A nanobody against a Vibrio YdhG-like protein

The target is a YdhG-like domain-containing protein from Vibrio, and the sequence here may be just one domain of it. The site is mostly helical, with adjoining loops, and mixes hydrophobic side chains with charged ones.

Target sequence: MQYDLDVRSDHKTLFLLIRRILIEDFKLLETRKQRITSYSTPNGGVCHMRTTKSGVDIGFLKGIHMIDTYNKLTGTGKVMRVLSIKDAELKIIIHYLSQAIKISTTTR

Starting binder, a 126-residue nanobody: QVQLQESGGGLVQPGGSLRLSCAASGFTSDRYYEYWVRQAPEKGLEWVSTIYYDGRSTYYKDSVKGRFTVSRDNAKNTLYLQMNSLKPEDAAQYYCAKLDLYADSGGYITEFFEYRGQGTQVTVSS

This is the structural model for those sequences.
Amino acid sequence: MQYDLDVRSDHKTLFLLIRRILIEDFKLLETRKQRITSYSTPNGGVCHMRTTKSGVDIGFLKGIHMIDTYNKLTGTGKVMRVLSIKDAELKIIIHYLSQAIKISTTTR
Amino acid sequence: QVQLQESGGGLVQPGGSLRLSCAASGFTSDRYYEYWVRQAPEKGLEWVSTIYYDGRSTYYKDSVKGRFTVSRDNAKNTLYLQMNSLKPEDAAQYYCAKLDLYADSGGYITEFFEYRGQGTQVTVSS
């Protein structure tokens, strides 16, 4: 499971902090898959998360609908966008997470 | 409005200790994060430590873990960072911050606001 790599990563502290925010504050359901950990509401998937060599990546499944205020979203896909984090800049992280939740809970 | 004021910075030798304080005034959300970030010259902001609003759950950047301790005095509404075994790479302007979270009518967090002080300088030299 990718989760087992993430909790042993050099970036495990950042990963576990964001994971707690997703589950406890944003009330998302965690599903651990072979290659990534997914976070969802009853209405569907919101984001995926994993560690990388340089930090933590959060993939937003409906990222094209998000406002990229800080120019930190990447990705060439039709819908998904990625936020790559190496420090817990919580203002930036919460900015993107709160949008992703709002999109998921107000659309079907 | 929330106002934050850092203090306790100064000049110390390597291996020395400092205790930073962040006095807060104003209203507090019941869901928030409090954290310390730092900035060395010509570098970006670097996260140092977070304390959850439960007052017990603390998180540290790996390079400061075991040397730094974040805590809070609720009666004084003050956040602390105890810094021990200071190294030259710890020299920076240190900022405290408070990120207030707001839920919509469905209970989902959709709004937030960050408060951050002016910072206090920590200098480490032999």

Numbering is sequential along each chain and follows no antibody scheme. All structures and binding outcomes come from prediction, not experiment. Each design is built on and compared with the reference, the best binder so far, which is initially the starting sequence.

If Y59S is made, the binder is predicted to bind the target less well. In CDR2, Y59 lies against target L17 and hydrogen bonds to target R20. Serine loses that bond and only grazes target L17 and A88, probably because it keeps a hydroxyl but lacks the ring's reach and surface.

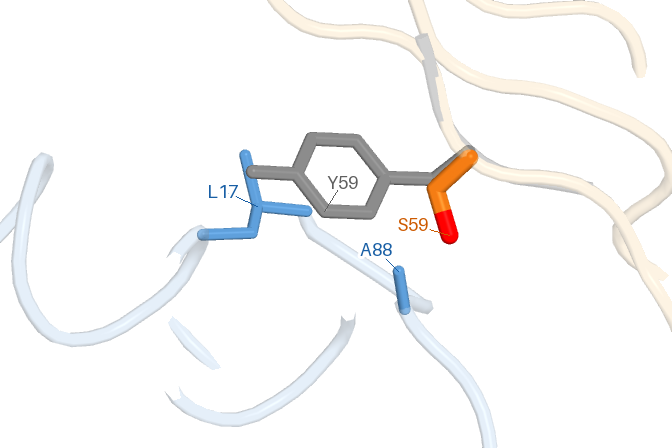
Y59S near target L17 and A88, with the old binder laid onto the new pose, the old side chain gray, the new one orange and target residues blue. Dashes in these pictures mark polar contacts in a single prediction; only those that persist from model to model count as bonds in the text.

R31N+Y52R+E114D is predicted to weaken binding. In CDR2, R52 forms salt bridges with target E24 and D25. However, N31 in CDR1 gives up a hydrogen bond to the backbone of target D25, and the shorter D114 in CDR3 touches target K91 without the former salt bridge. These losses may outweigh the new pairings.

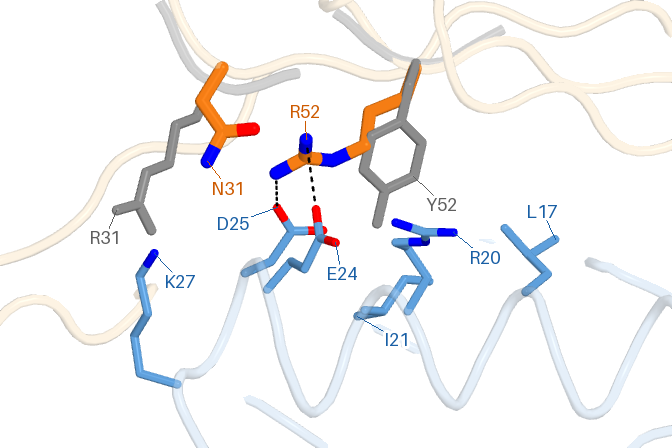
Y52R and R31N with target R20, E24, D25 and K27.

Binding-wise, the Y52R+S57T+G106S design is modelled as about unchanged, so the reference stays. R52 trades tyrosine's hydrogen bond to target D25 for a salt bridge, but brings positive charge close to target R20. Nearby in CDR2, T57 loses serine's hydrogen bond to that arginine, while binder position 106 in CDR3 makes no steady contact either way. Gains and costs plausibly cancel.

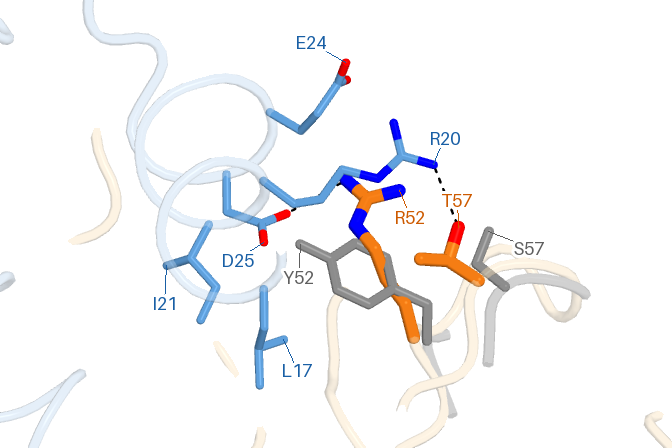
Y52R and S57T with target R20, E24 and D25.

The T50E+Y108N design is predicted to be a far weaker binder than the reference. In CDR3, Y108 rests on target I101 and T105, whereas asparagine finds no steady partner. In CDR2, E50 makes more contact than threonine did, but sets a carboxylate against hydrophobic target L17 and L90. Either replacement could be costly, and this design does not separate them.

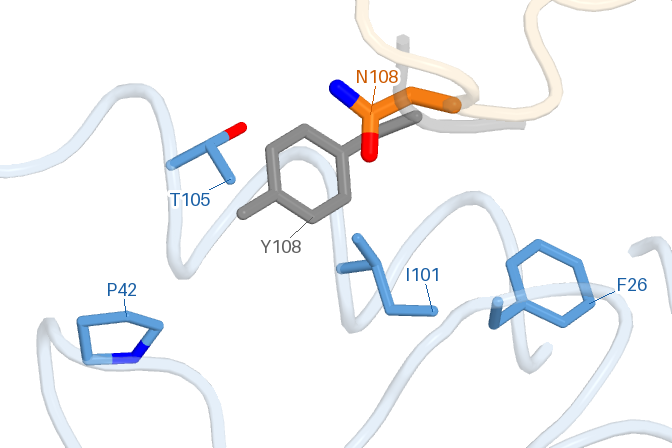
Y108N with target F26, P42, I101 and T105.

After F113K, the binder is expected to bind more tightly, and this design becomes the reference. Neither phenylalanine nor lysine at this CDR3 position touches the target steadily, so the contacts do not explain the gain.

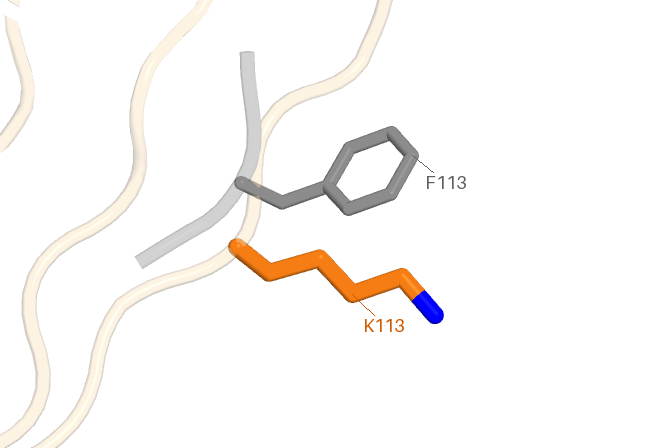
F113K, with no target residue close enough to be drawn.

The R31D+Y33I+L99Y replacements greatly reduce predicted affinity. In the reference, R31 forms a salt bridge with target D25, and Y33 in CDR1 hydrogen bonds to the same aspartate while touching target I21, L90 and I94. L99 in CDR3 also meets target L90 and I94. The new binder cannot be placed reliably, so charge reversal, a lost hydroxyl and crowding are only possible explanations.

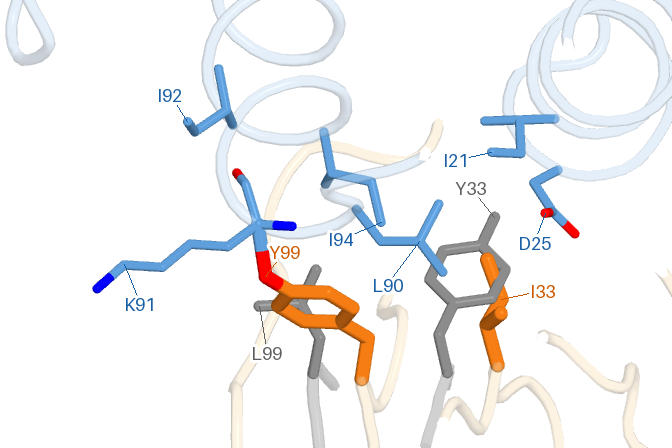
Y33I and L99Y with target I21, D25, L90 and I94.

With D54W+L101I, the binder is predicted to bind much less well. Tryptophan removes the CDR2 salt bridge from D54 to target R20 and supplies no steady contact in return. In CDR3, isoleucine only brushes target I94, where leucine sat against it, perhaps because it branches closer to the backbone. Binder Y53 also loses its hydrogen bond to target D25.

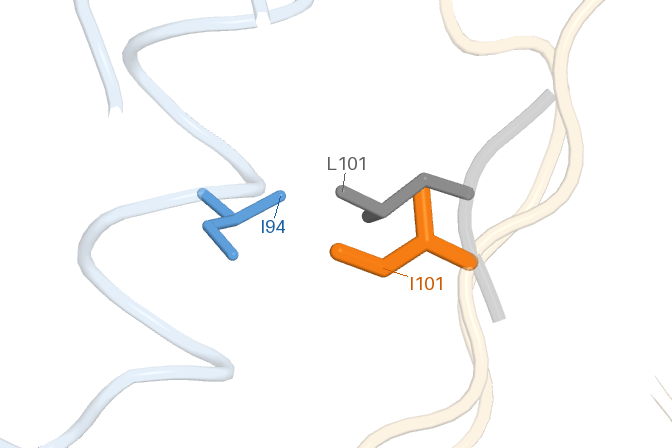
L101I beside target I94.

T50L+Y53H is computed to strengthen binding, and both CDR2 replacements join F113K in the reference. L50 touches target L90 as threonine did, but offers a wholly nonpolar side chain that may suit it better. H53 preserves the hydrogen bond to target D25 and also lies against that residue, while binder R31 gains a hydrogen bond to its backbone. Neither replacement can be credited alone.

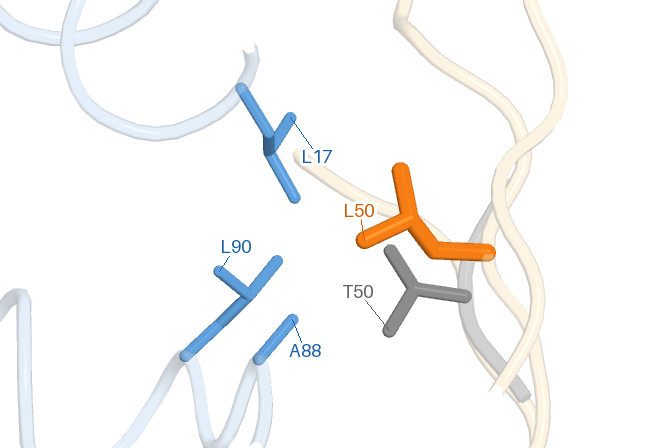
T50L with target L17, A88 and L90.

In terms of predicted binding, the S57Q+I109K design is severely impaired. Q57 still hydrogen bonds to target R20 and adds contact with it. In CDR3, however, I109 had nestled against target F26, and lysine leaves that ring to skim target T105 and T106. Losing this hydrophobic contact is a plausible cause, though binder H53 also loses its bond to target D25.

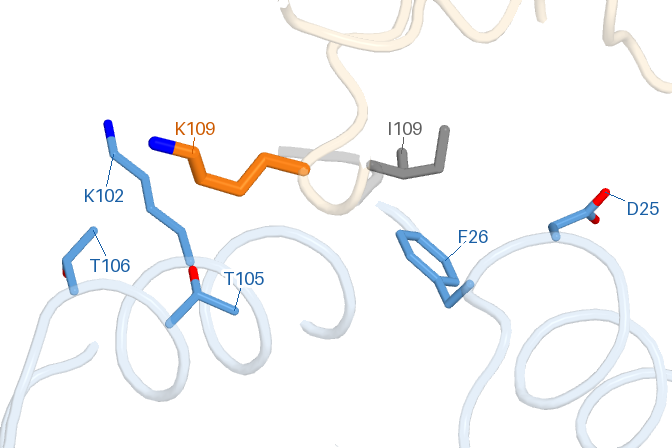
I109K with target F26, T105 and T106.

The L101V+Y108N design is modelled as a much weaker binder than the reference. The shorter V101 no longer holds contact with target I94. N108 merely grazes target T105, where tyrosine covered target T41, I101 and T105, and binder T110 comes away from target K102. CDR3 thus appears to loosen at several points along the helix.

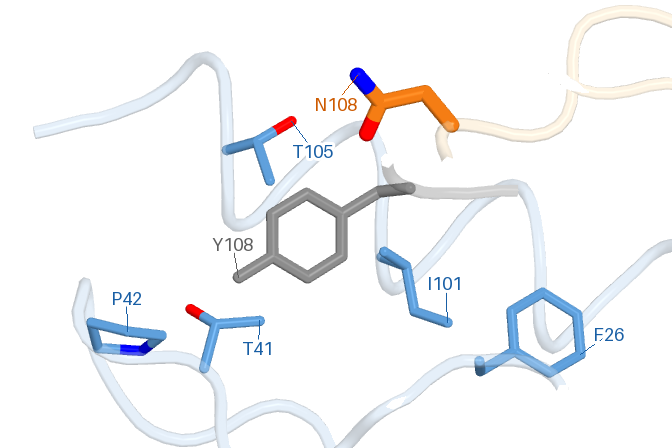
Y108N with target T41, I101 and T105.

After Y108N alone, the binder is expected to bind far more loosely. Asparagine keeps none of the ring's contacts with target T41, I101 and T105. Other contacts go too, including binder Y33 with target I94 and the hydrogen bond from binder H53 to target D25. This replacement is sufficient for a large predicted loss, suggesting that the broad aromatic side chain anchors this end of the interface.

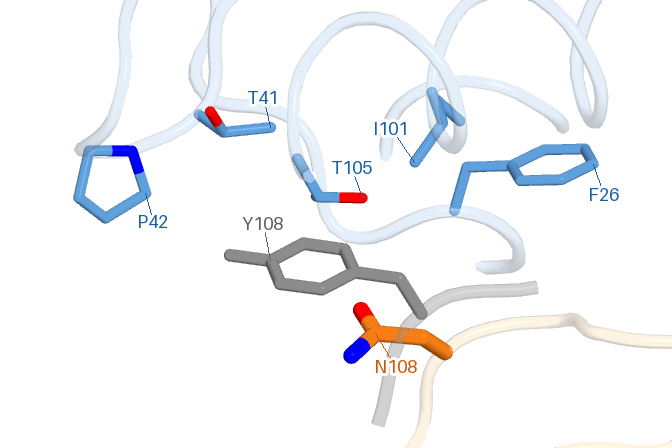
Y108N with target F26, T41, I101 and T105.

The F112H+E114D replacements sharply reduce computed affinity. In CDR3, H112 still meets target I94 and H95, and D114 keeps the salt bridge to target K91, so the contacts do not account for the drop. Histidine is more polar than phenylalanine and aspartate shorter than glutamate, which could make the same pairings less favorable.

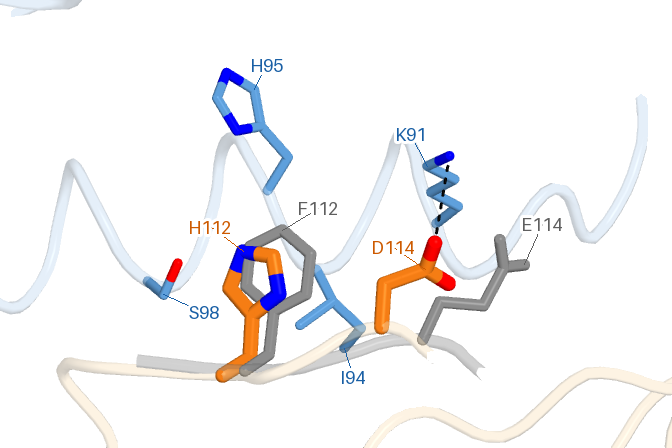
F112H and E114D with target K91, I94 and H95.

If R31Y+Y108N+I109V is made, the binder is predicted to bind far worse. Y31 loses arginine's salt bridge and backbone hydrogen bond with target D25. N108 gives up tyrosine's contacts and only brushes target F26, while V109 stays against that ring. Y108N is already damaging alone in this reference, so the cost of the other two replacements is unclear.

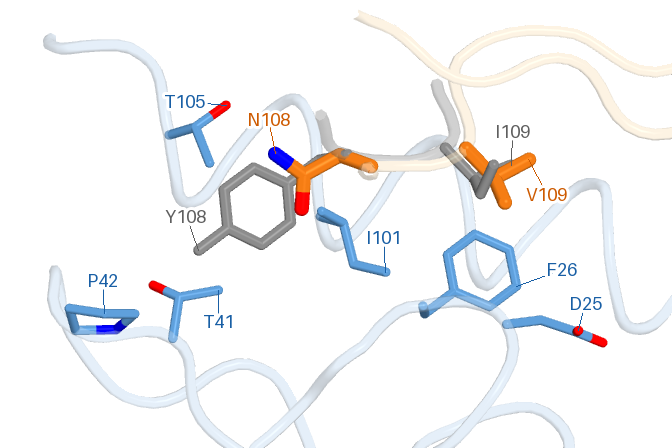
Y108N and I109V with target F26, T41, I101 and T105.

Y52W+I109T is predicted to weaken binding. W52 spreads across target L17, R20, I21, E24 and D25, but lacks tyrosine's hydrogen bond to the aspartate. T109 stays on target F26 and adds a hydrogen bond to the backbone of target D25. Meanwhile binder L101 shifts from target I94 to D25, so the added contact may come at the expense of better-matched pairings.

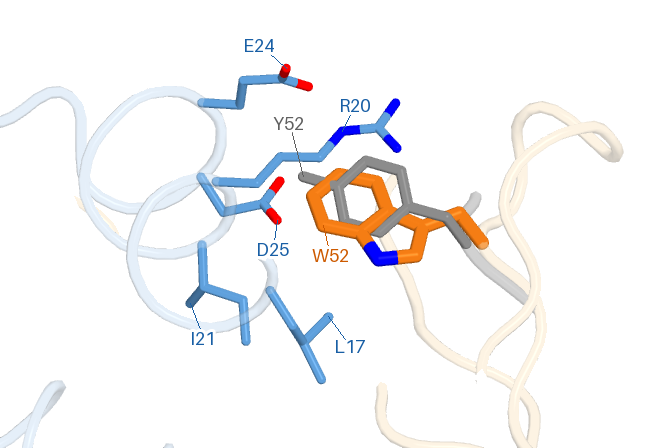
Y52W with target L17, R20, I21, E24 and D25.

For S57Q+L101F+F112H, modelled binding is heavily impaired. Q57 touches target R20 without serine's hydrogen bond. The bulkier F101 keeps target I94 and also meets the charged target D25, while H112 keeps target I94 but loses target H95. Both designs carrying F112H fare badly, which casts suspicion on it without isolating it.

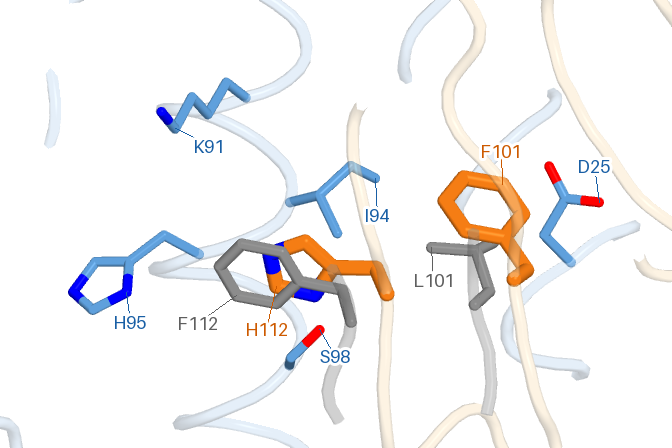
F112H and L101F with target D25, I94 and H95.

The D54N design is a weaker predicted binder than the reference. Asparagine is close to aspartate in size but neutral, and the salt bridge to target R20 disappears with no steady contact in its place. Binder H53 also loses its bond to target D25. As with tryptophan at this position, the missing negative charge is a likely cost.

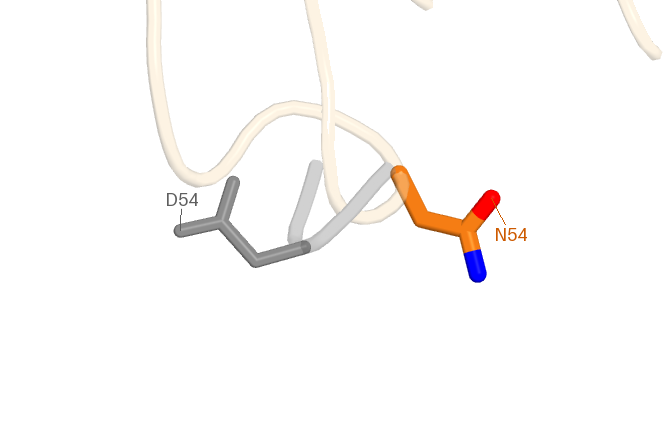
D54N, with the old binder laid onto the new pose and no target residue close enough to be drawn.

After R31G+L99N+Y108H, the binder is expected to bind far more loosely. In the reference, R31 pairs with target D25, L99 lies against target L90 and I94, and Y108 covers target T41, I101 and T105. The new binder settles into no dependable position, so its contacts cannot be read. Removing the arginine side chain and putting more polar residues against two hydrophobic patches could each contribute.

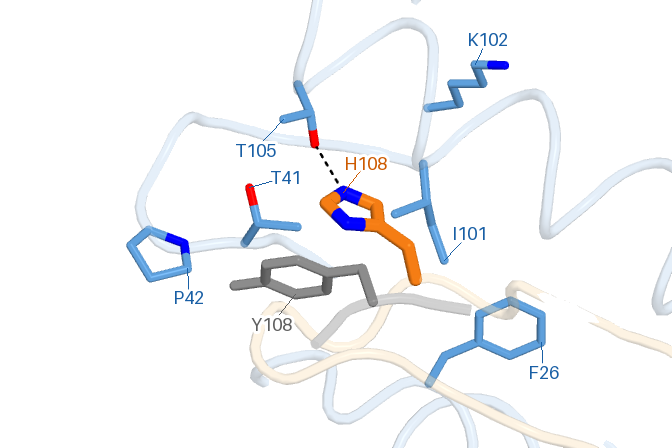
Y108H with target F26, T41, I101 and T105.

The Y52R+S57T+A103L replacements enhance predicted affinity, and this design becomes the reference. R52 forms a salt bridge with target D25, while T57 both hydrogen bonds to and rests against target R20. Binder position 103 in CDR3 has no steady contact before or after. Framework K65 gains a hydrogen bond to target T13, although binder Y33 leaves target I21 and I94, and R31 loses its bond to the backbone of target D25.

Earlier, Y52R+S57T+G106S left R52 close to the like charge of target R20 and T57 without its hydrogen bond. Avoiding both drawbacks may explain the different outcome, but the third replacement and the reference both differ, so no single change can take the credit.

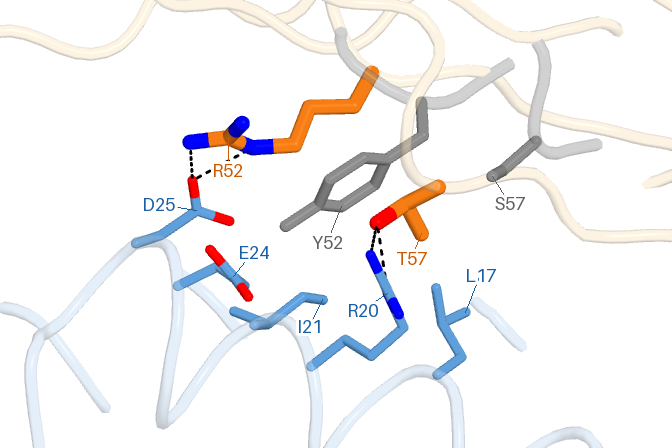
Y52R and S57T with target L17, R20, I21, E24 and D25.

This design is the best overall. It carries T50L+Y52R+Y53H+S57T+A103L+F113K, has a confidently modelled interface, and is predicted to bind far better than the starting nanobody.

Final binder: QVQLQESGGGLVQPGGSLRLSCAASGFTSDRYYEYWVRQAPEKGLEWVSLIRHDGRTTYYKDSVKGRFTVSRDNAKNTLYLQMNSLKPEDAAQYYCAKLDLYLDSGGYITEFKEYRGQGTQVTVSS

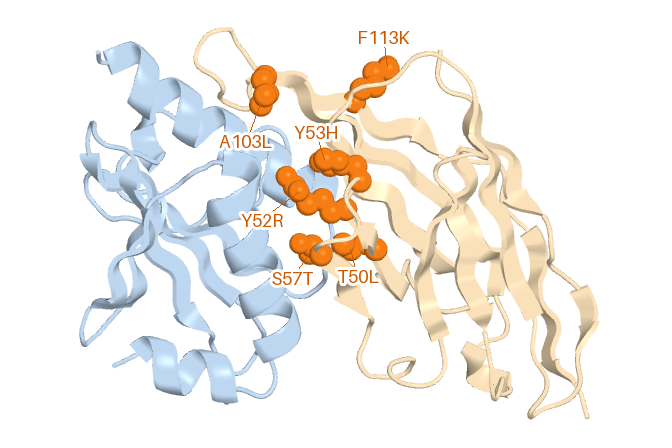
The whole final complex, with the target pale blue, the binder pale orange and the side chains that differ from the start as orange spheres.

The predictions favor a binder that covers this target's hydrophobic surface with aromatic and nonpolar side chains. The clearest cases are Y108 on target I101 and T105, and Y59 on target L17, since a single small polar replacement at either weakens predicted binding. Evidence from combined replacements supports leucines at binder positions 50, 99 and 101 around target L90 and I94, I109 against target F26, and F112 against target I94 and H95.

Around that surface, the predictions favor matched charges and hydrogen bonds. In the final model, binder R52 and Y33 pair with target D25, binder T57 with target R20, and binder E114 with target K91. Binder D54 is worth keeping, although its salt bridge is not among the final contacts, as is K113, whose benefit remains unexplained.

The clearest replacements to avoid are Y108N, Y59S and D54N. Charge at binder positions 50 or 109, histidine at 112, and departures from R31, L99 or L101 also accompany weaker predicted binding, though always alongside other changes.